# Designing a nanobody against HypA

The target is hydrogenase maturation factor HypA from Desulfovibrionaceae: MHEMSIAQSLLTLVEQELQQRPGSRCTVIRVAHGTLANLVPEAFELAVEALTIGGPMQGVRLELRLVPLRIKCRSCGHEFEPEQKRLGPPLYPCPQCDEELGHTLVQGKELYLESLEIETD

The starting nanobody, numbered sequentially along its chain: QVQLQESGGGLVQAGGSLRLSCAASAAISSINIMGWYRQAPGKERAAAAAAFGGDDTAAADSVKGRFTISRDNAKNTVYLQMNSLKPEDTAVYYCAAFVRRGRIDVYWGQGTQVTVSS

Predicted structure:
């Protein structure tokens, strides 16, 4: 995972939003990230800190929300959060029907800007 | 404690190249982020390029494609290769190390002057 590159892309989006609001300052950035996005929170926080020194977002608070993995059973349609331990991909035993293979991903690969807090003059 | 010492600055003509070096007192493999920052006259210090580990890098839009950050763990040194230099690149260049120990600690070098003449 390239946390520095992701942080740069995120901050570019935030800076574009701030350009539409002269005199504003972003104080909080909220990011949703899925279990399968493989974002390392501590590395991402460091990257944001390193990239914001001297700029309009220096001191911004970063809030991360984990989106849990959910899959849908291919046989019975039950949605569940798989247990992480004994069996992994491709084997996720459905708790309703014991089907283990071919399930579809409902969520868990997300990585997106969820919200901002902005202060204006 | 991390002590950083920059070198390699100087006077260069526009279109030229320089390679800045930053020697660290601690093994740079243990440092999470190393970066190069610059402060032009009358401006605040701002990021030029930064790296997480060896190959996760970012650069300011004004220097993308021209500046490359790299690390040499054997020499405990981080570099900034600066190509196609412009008068706008004139600044004091600082090396920084970012370390997470519950809080983010930032260590700065003394700075090295880069002057690009037209």
């Amino acid at each position: 995972m390239h946390e520095m590159s992701i942080a740069q892309s995120l901050l570019t989006l935030v800076e574009q939003e701030l350009q539409q609001r002269p005199g504003s300052r972003c104080t909080v950035i909220r990011v949703a990230h899925g279990t399968l996005a493989n974002l390392v929170p501590e590395a991402f926080e460091l990257a944001v800190e390193a990239l914001t020194i001297g700029g309009p977002m220096q001191g911004v608070r970063l809030e991360l929300r984990l989106v849990p993995l959910r899959i849908k059973c291919r046989s019975c349609g039950h949605e569940f959060e798989p247990e992480q331990k004994r069996l992994g991909p491709p084997l996720y035993p459905c708790p309703q029907c014991d089907e283990e293979l071919g399930h579809t991903l409902v969520q868990g690969k997300e990585l997106y800007l969820e919200s901002l807090e902005i202060e204006t003059d | 404690q991390v002590q950083l010492q920059e070198s390699g600055g100087g006077l260069v003509q526009a279109g030229g190249s320089l390679r800045l070096s930053c020697a660290a007192s601690a093994a740079i493999s243990s440092i999470n982020i190393m970066g190069w920052y610059r402060q032009a006259p009358g401006k605040e210090r701002a990021a030029a390029a930064a790296a997480f580990g060896g190959d996760d890098t970012a650069a300011a839009d004004s220097v993308k494609g021209r500046f490359t950050i790299s690390r040499d763990n054997a020499k405990n040194t981080v570099y900034l290769q600066m190509n196609s230099l412009k008068p706008e690149d004139t600044a004091v260049y600082y090396c920084a190390a970012f370390v997470r120990r519950g809080r983010i600690d930032v260590y700065w070098g003394q700075g090295t002057q880069v002057t690009v003449s037209s």

All structures and binding effects here are predictions, so experiments might tell a different story.

1. Problem: Does changing the nanobody's aspartate 56 to threonine and alanine 59 to proline, both in the CDR2 loop, cost affinity? Solution: Yes, predicted affinity falls. Neither design has a reliable placement on HypA, so contacts cannot say why. The starting design remains the parent, the best so far and the base for the next candidate.

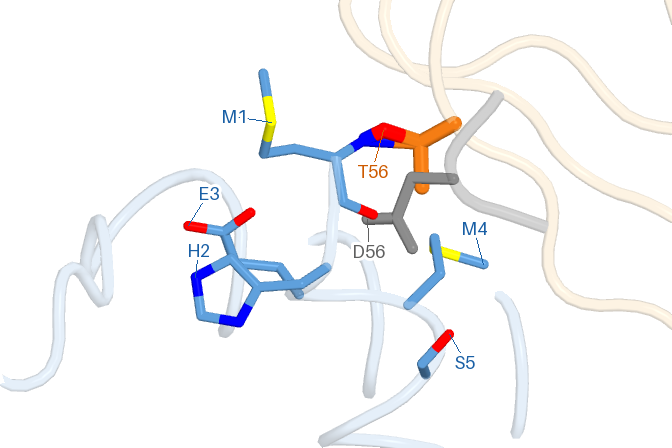
Aspartate 56 to threonine, with the old side chain gray, the new one orange and target residues Met1 to Ser5 blue. Only one of the repeated predictions is pictured each time, with dashes for its possible hydrogen bonds; only those that persist from model to model count as bonds in the text.

2. Problem: What does phenylalanine 98 to arginine, in CDR3, do to binding? Solution: It impairs predicted binding, and the parent stays. A flexible, charged side chain replaces a hydrophobic ring, but both complexes are too uncertain to explain the loss.

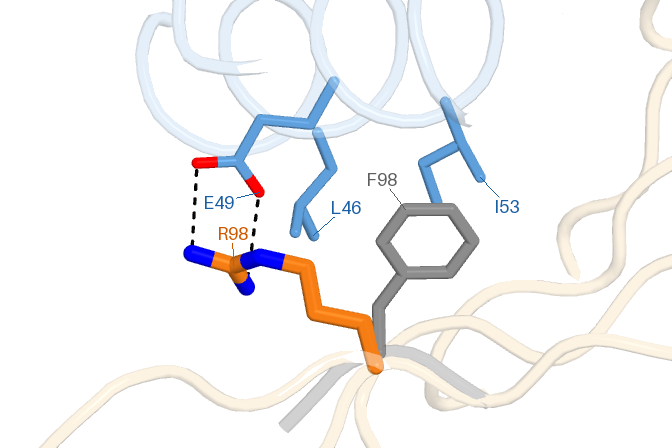
Phenylalanine 98 to arginine near target Leu46, Glu49 and Ile53, with the old binder laid onto the new pose.

3. Problem: Would alanine 50 to leucine, in CDR2, make a stronger or a weaker candidate? Solution: Stronger, by prediction, and it becomes the parent. The nanobody now has a well-defined placement, with its Leu50 against the target's Met4, Ala50 and Leu51. Leucine probably fills space on this hydrophobic patch that alanine's single methyl group cannot reach.

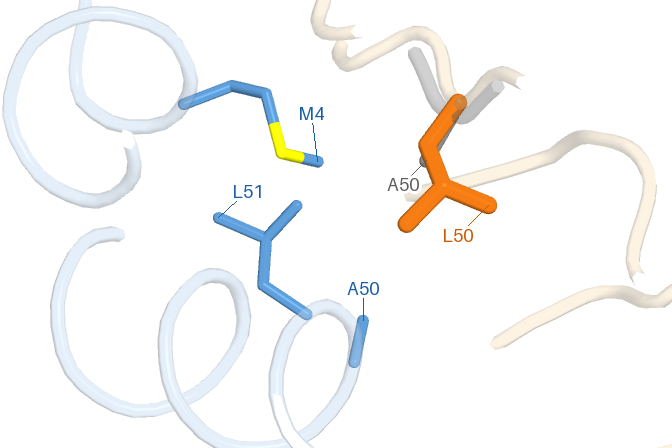
Alanine 50 to leucine beside target Met4, Ala50 and Leu51.

4. Problem: Does the candidate with isoleucine 33 to leucine in CDR1 and phenylalanine 52 to leucine in CDR2 lose affinity? Solution: No, it gains predicted affinity, and both substitutions carry forward. Position 33 still touches target Met4, Leu46 and Ala50, and position 52 still touches Met4 and Ala43. The nanobody's Asp56 even loses a hydrogen bond to target Ser5, so the contacts do not explain the gain.

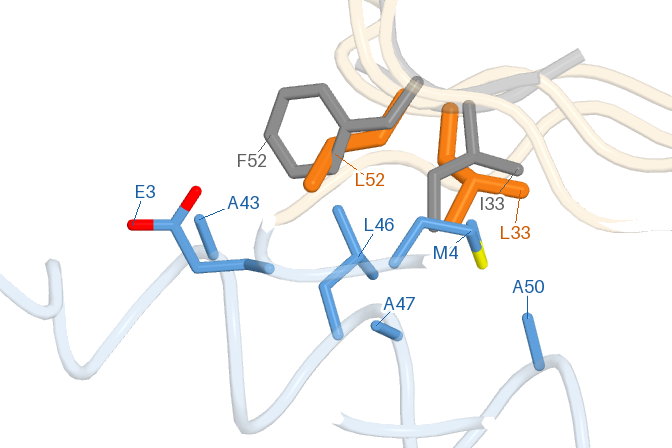
Isoleucine 33 to leucine and phenylalanine 52 to leucine near target Met4, Ala43, Leu46 and Ala50.

5. Problem: How do leucine 52 to phenylalanine and phenylalanine 98 to leucine affect binding? Solution: They impair modelled binding and are dropped. The ring at 52 adds target Leu46 and Ala47 to its partners. Position 98 keeps target Ala50 but trades Leu46 and Ile53 for Glu49, while the nanobody's Val106 picks up Ile53. Crowding at 52 or poorer hydrophobic coverage at 98 could be responsible.

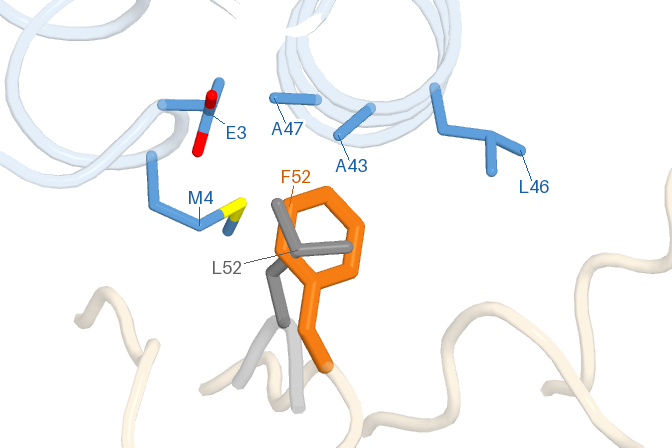
Leucine 52 to phenylalanine near target Met4, Ala43, Leu46 and Ala47.

6. Problem: Would leucine 52 to isoleucine with threonine 57 to valine, both in CDR2, be stronger or weaker? Solution: Neither; predicted binding is about equivalent, so the parent stays. Isoleucine meets target Met4 and Ala43 just as leucine does. Position 57 only grazes target Met4 and Ser5 before, and Met4 after, which may be why losing its hydroxyl matters little.

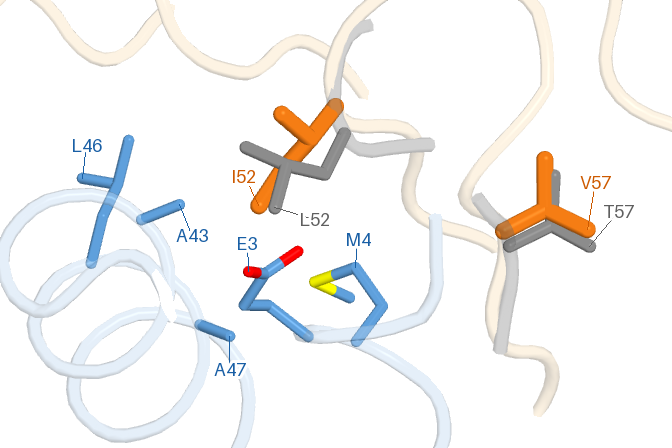
Leucine 52 to isoleucine and threonine 57 to valine, with target Met4, Ala43 and Leu46.

7. Problem: Do leucine 50 to alanine and, in CDR3, arginine 100 to proline cost affinity? Solution: Yes, predicted affinity drops sharply, and neither is kept. Position 50 loses target Met4 and Leu51, retaining only Ala50. Arginine's salt bridge to target Glu45 disappears, and the nanobody sits differently, with proline against target Met1 and a hydrogen bond between their backbones. Either loss could drive the decline.

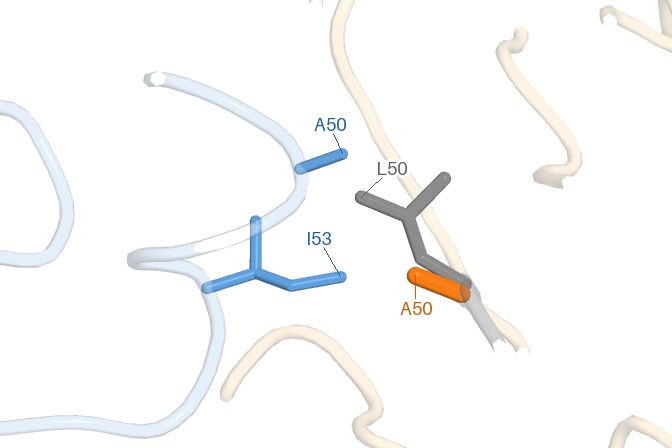
Leucine 50 to alanine near target Ala50 and Ile53, with the old binder laid onto the new pose.

8. Problem: What does leucine 33 to tyrosine do to binding? Solution: It severely impairs predicted binding, so leucine stays. Leucine nestles against target Met4, Leu46 and Ala50, whereas tyrosine leaves the nanobody without a dependable placement. A large ring tipped with a hydroxyl probably fits this nonpolar site poorly.

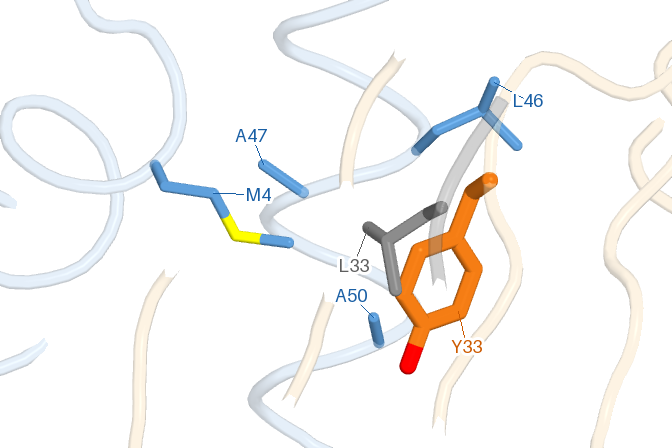
Leucine 33 to tyrosine among target Met4, Leu46, Ala47 and Ala50.

9. Problem: Would leucine 33 to glycine with phenylalanine 98 to tryptophan be stronger or weaker? Solution: Much weaker, by prediction, and both are discarded. In the parent these positions together cover target Met4, Leu46, Ala50 and Ile53, but the candidate cannot be placed with confidence. Glycine may leave a cavity, tryptophan may be too large, or both.

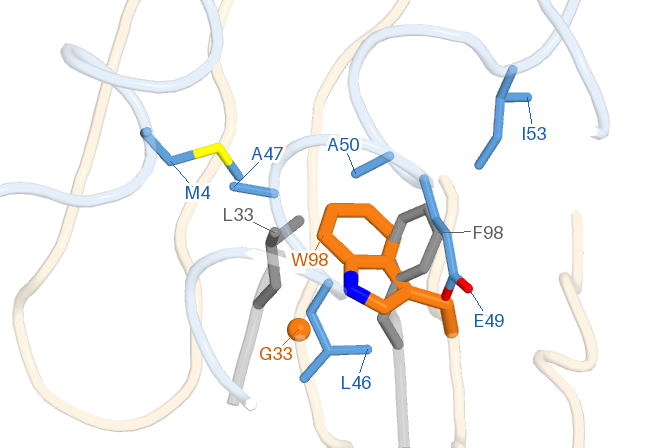
Leucine 33 to glycine and phenylalanine 98 to tryptophan near target Met4, Leu46, Ala50 and Ile53.

10. Problem: Does the candidate with leucine 33 to phenylalanine and arginine 100 to lysine lose affinity? Solution: Yes, the predicted loss is large, and the parent stands. Phenylalanine keeps leucine's partners and adds target Ala47, while lysine preserves the Glu45 salt bridge and touches Glu42. However, the nanobody's Asn32 and Phe98 lose target Leu46, with Phe98 gaining Glu49, and its Ala59 loses a backbone hydrogen bond to target Gln8. The ring may be displacing its neighbours, though lysine could also contribute.

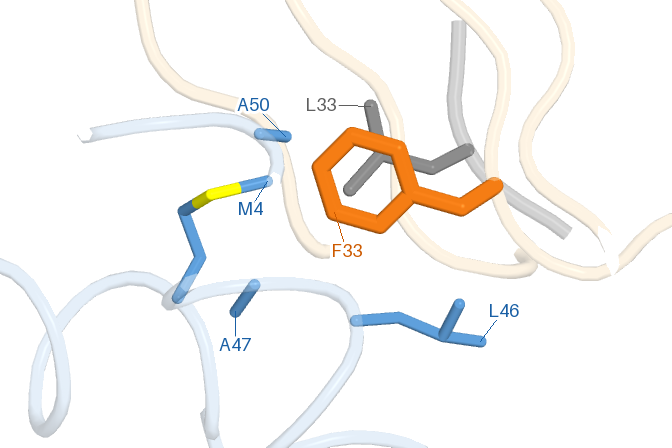
Leucine 33 to phenylalanine among target Met4, Leu46, Ala47 and Ala50.

11. Problem: How does leucine 33 to isoleucine affect binding? Solution: It has essentially no predicted effect, and leucine is retained. Isoleucine keeps the same partners and adds target Ala47. The nanobody's Ile31 gains target Ala43, while its Asn32 and Glu44 lose target Leu46 and Gly54, respectively. Since this reversal is neutral, candidate 4 probably owes its gain mainly to leucine at 52.

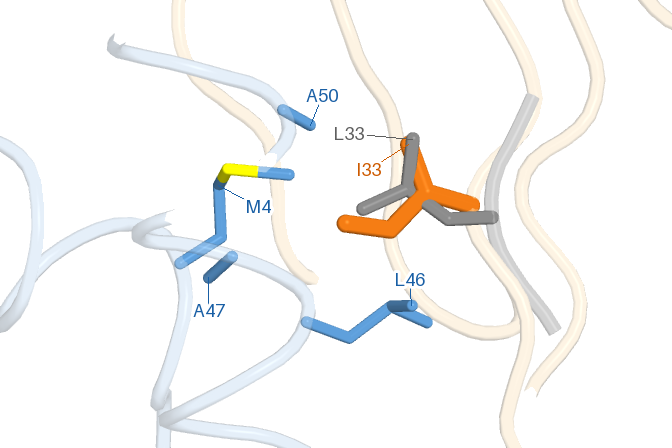
Leucine 33 to isoleucine among target Met4, Leu46, Ala47 and Ala50.

12. Problem: Would leucine 50 to alanine with leucine 52 to phenylalanine be stronger or weaker? Solution: Far weaker in the prediction, so both leucines stay. Position 50 loses target Ala50 and Leu51, keeping only Met4, and the nanobody's Glu44 loses target Gly54. The ring at 52 again adds target Leu46 and Ala47. Candidate 3 suggests that shrinking position 50 accounts for at least part of the loss.

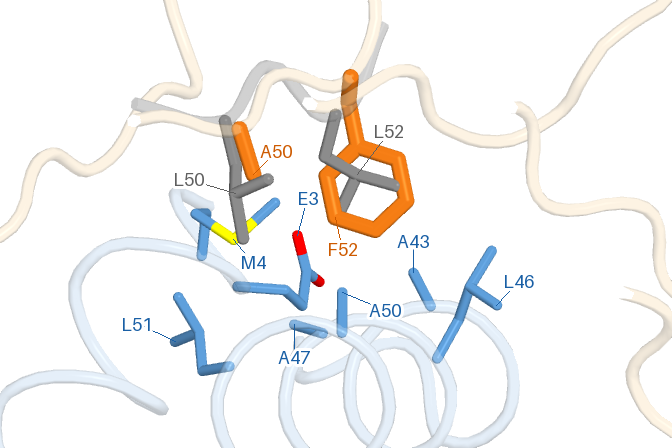
Leucine 50 to alanine and leucine 52 to phenylalanine near target Met4, Ala43, Leu46, Ala50 and Leu51.

13. Problem: Do aspartate 56 to tyrosine and arginine 100 to methionine cost affinity? Solution: Yes, computed affinity falls, and neither carries forward. Despite lying near the like-charged target Glu3, aspartate hydrogen-bonds to the backbone of Glu3, Met4 and Ser5, plausibly capping the start of that helix. Tyrosine keeps only the Ser5 bond. Methionine touches target Glu42, Glu45 and Leu46 but cannot form a salt bridge. The nanobody's Ala59 also loses its bond to target Gln8, and its Phe98 trades target Leu46 for Glu49.

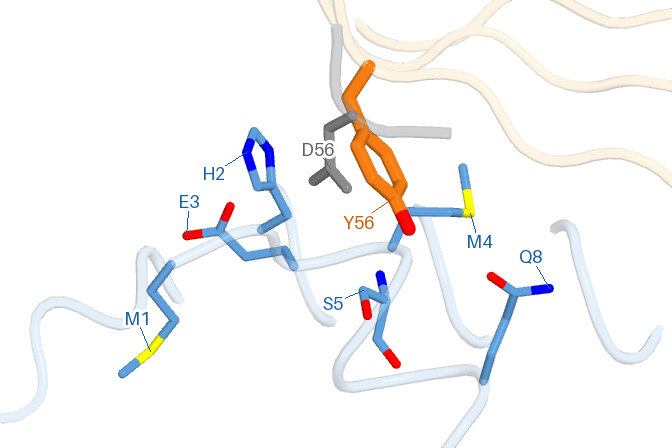
Aspartate 56 to tyrosine near target His2, Glu3, Met4, Ser5 and Gln8.

14. Problem: What do aspartate 56 to glutamate and phenylalanine 98 to tyrosine do to binding? Solution: They greatly impair predicted binding and are dropped. Both look conservative, yet no trustworthy complex emerges. Glutamate may overshoot the backbone groups that aspartate reaches, or tyrosine's hydroxyl may sit badly near target Leu46, Ala50 and Ile53.

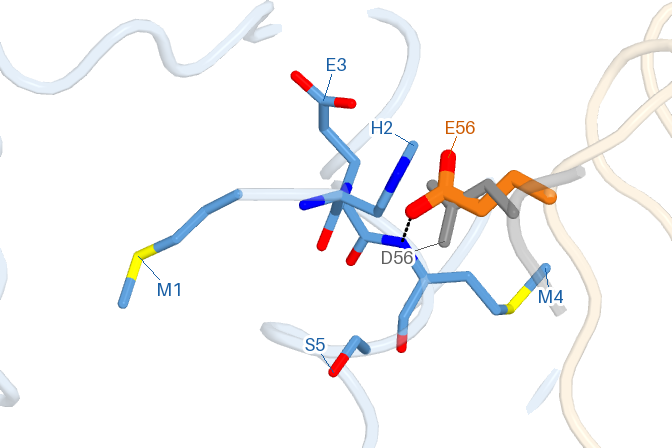
Aspartate 56 to glutamate beside target Met1 to Ser5.

15. Problem: Would leucine 50 to phenylalanine with phenylalanine 98 to glutamine be stronger or weaker? Solution: Much weaker, as modelled, and the parent is unchanged. The placement becomes uncertain, leaving no new contacts to interpret. A ring may crowd leucine's site at target Met4, Ala50 and Leu51, while polar glutamine may be a poor partner for target Leu46 and Ile53.

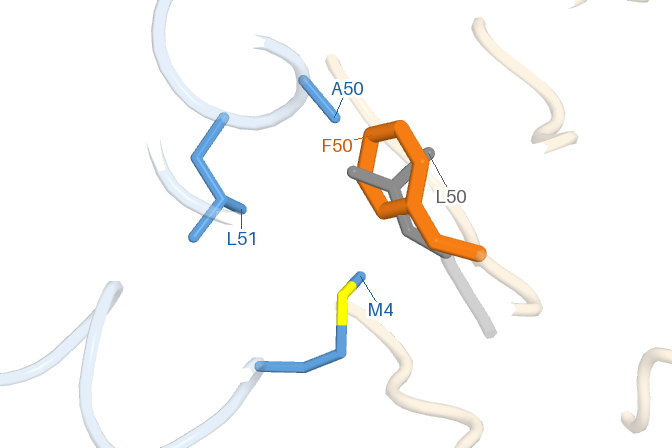
Leucine 50 to phenylalanine beside target Met4, Ala50 and Leu51.

16. Problem: Does the candidate with alanine 58 to phenylalanine and alanine 59 to glutamine, both in CDR2, lose affinity? Solution: No, it gains predicted affinity and becomes the parent. Position 58 keeps target Met4 and Gln8 and now reaches Leu51. Position 59 gives up its backbone bond to Gln8 and has no lasting partner. The nanobody's Ile104 gains target Glu45, and its Phe98 trades target Leu46 for Glu49. Extra hydrophobic packing at 58 is a plausible cause, but neither substitution is tested alone.

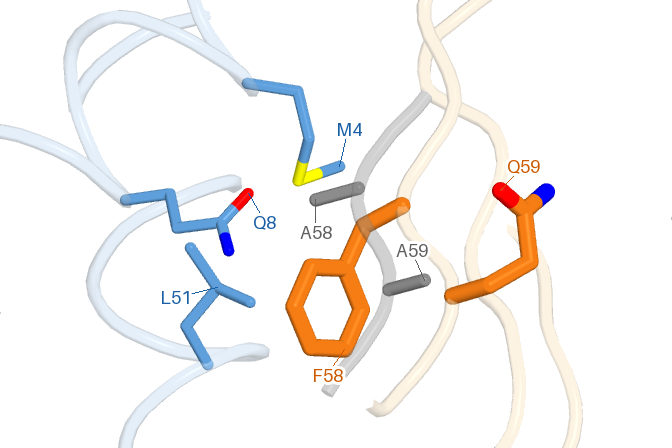
Alanine 58 to phenylalanine and alanine 59 to glutamine near target Met4, Gln8 and Leu51.

Candidate 16 is the best design overall, with a confidently modelled interface and far better predicted binding than the start. Its new residues are Leu33, Leu50, Leu52, Phe58 and Gln59.

Its sequence is: QVQLQESGGGLVQAGGSLRLSCAASAAISSINLMGWYRQAPGKERAAAALALGGDDTFQADSVKGRFTISRDNAKNTVYLQMNSLKPEDTAVYYCAAFVRRGRIDVYWGQGTQVTVSS

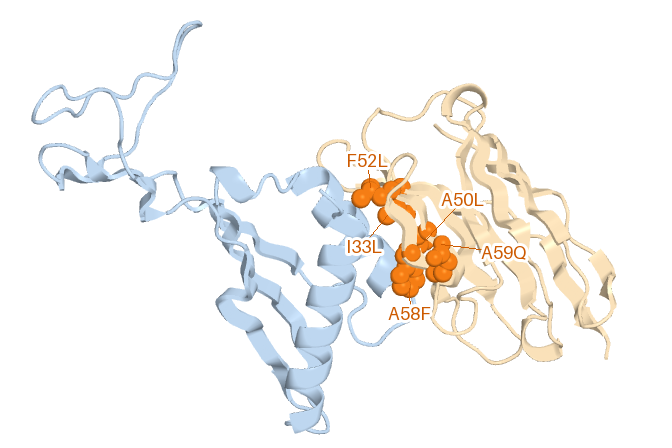
The final complex, with HypA pale blue, the nanobody pale orange and side chains that differ from the start as orange spheres.

What does HypA want from a binder? The predictions favor close hydrophobic packing over its Met4 and the helix face bearing Ala43, Leu46, Ala50 and Leu51. On the nanobody, that means leucine at 50 and leucine or isoleucine at 33 and 52. Phenylalanines at 58 and 98 extend the coverage to target Leu51 and Ile53. Framework Tyr37 and Trp108 also rest against Ile53, with Tyr37 hydrogen-bonding to the backbone of target Ala50.

Around this core, the predictions favor aspartate at 56 for the target's N-terminal backbone and arginine at 100 for its Glu45, although both are changed only in paired substitutions. They argue against alanine at 50, tyrosine at 33 and arginine at 98. With less certainty, they also disfavor glycine at 33, phenylalanine at 33, 50 or 52, and the other replacements tried for Phe98. A side chain that fits its site appears to matter more than one that touches extra residues.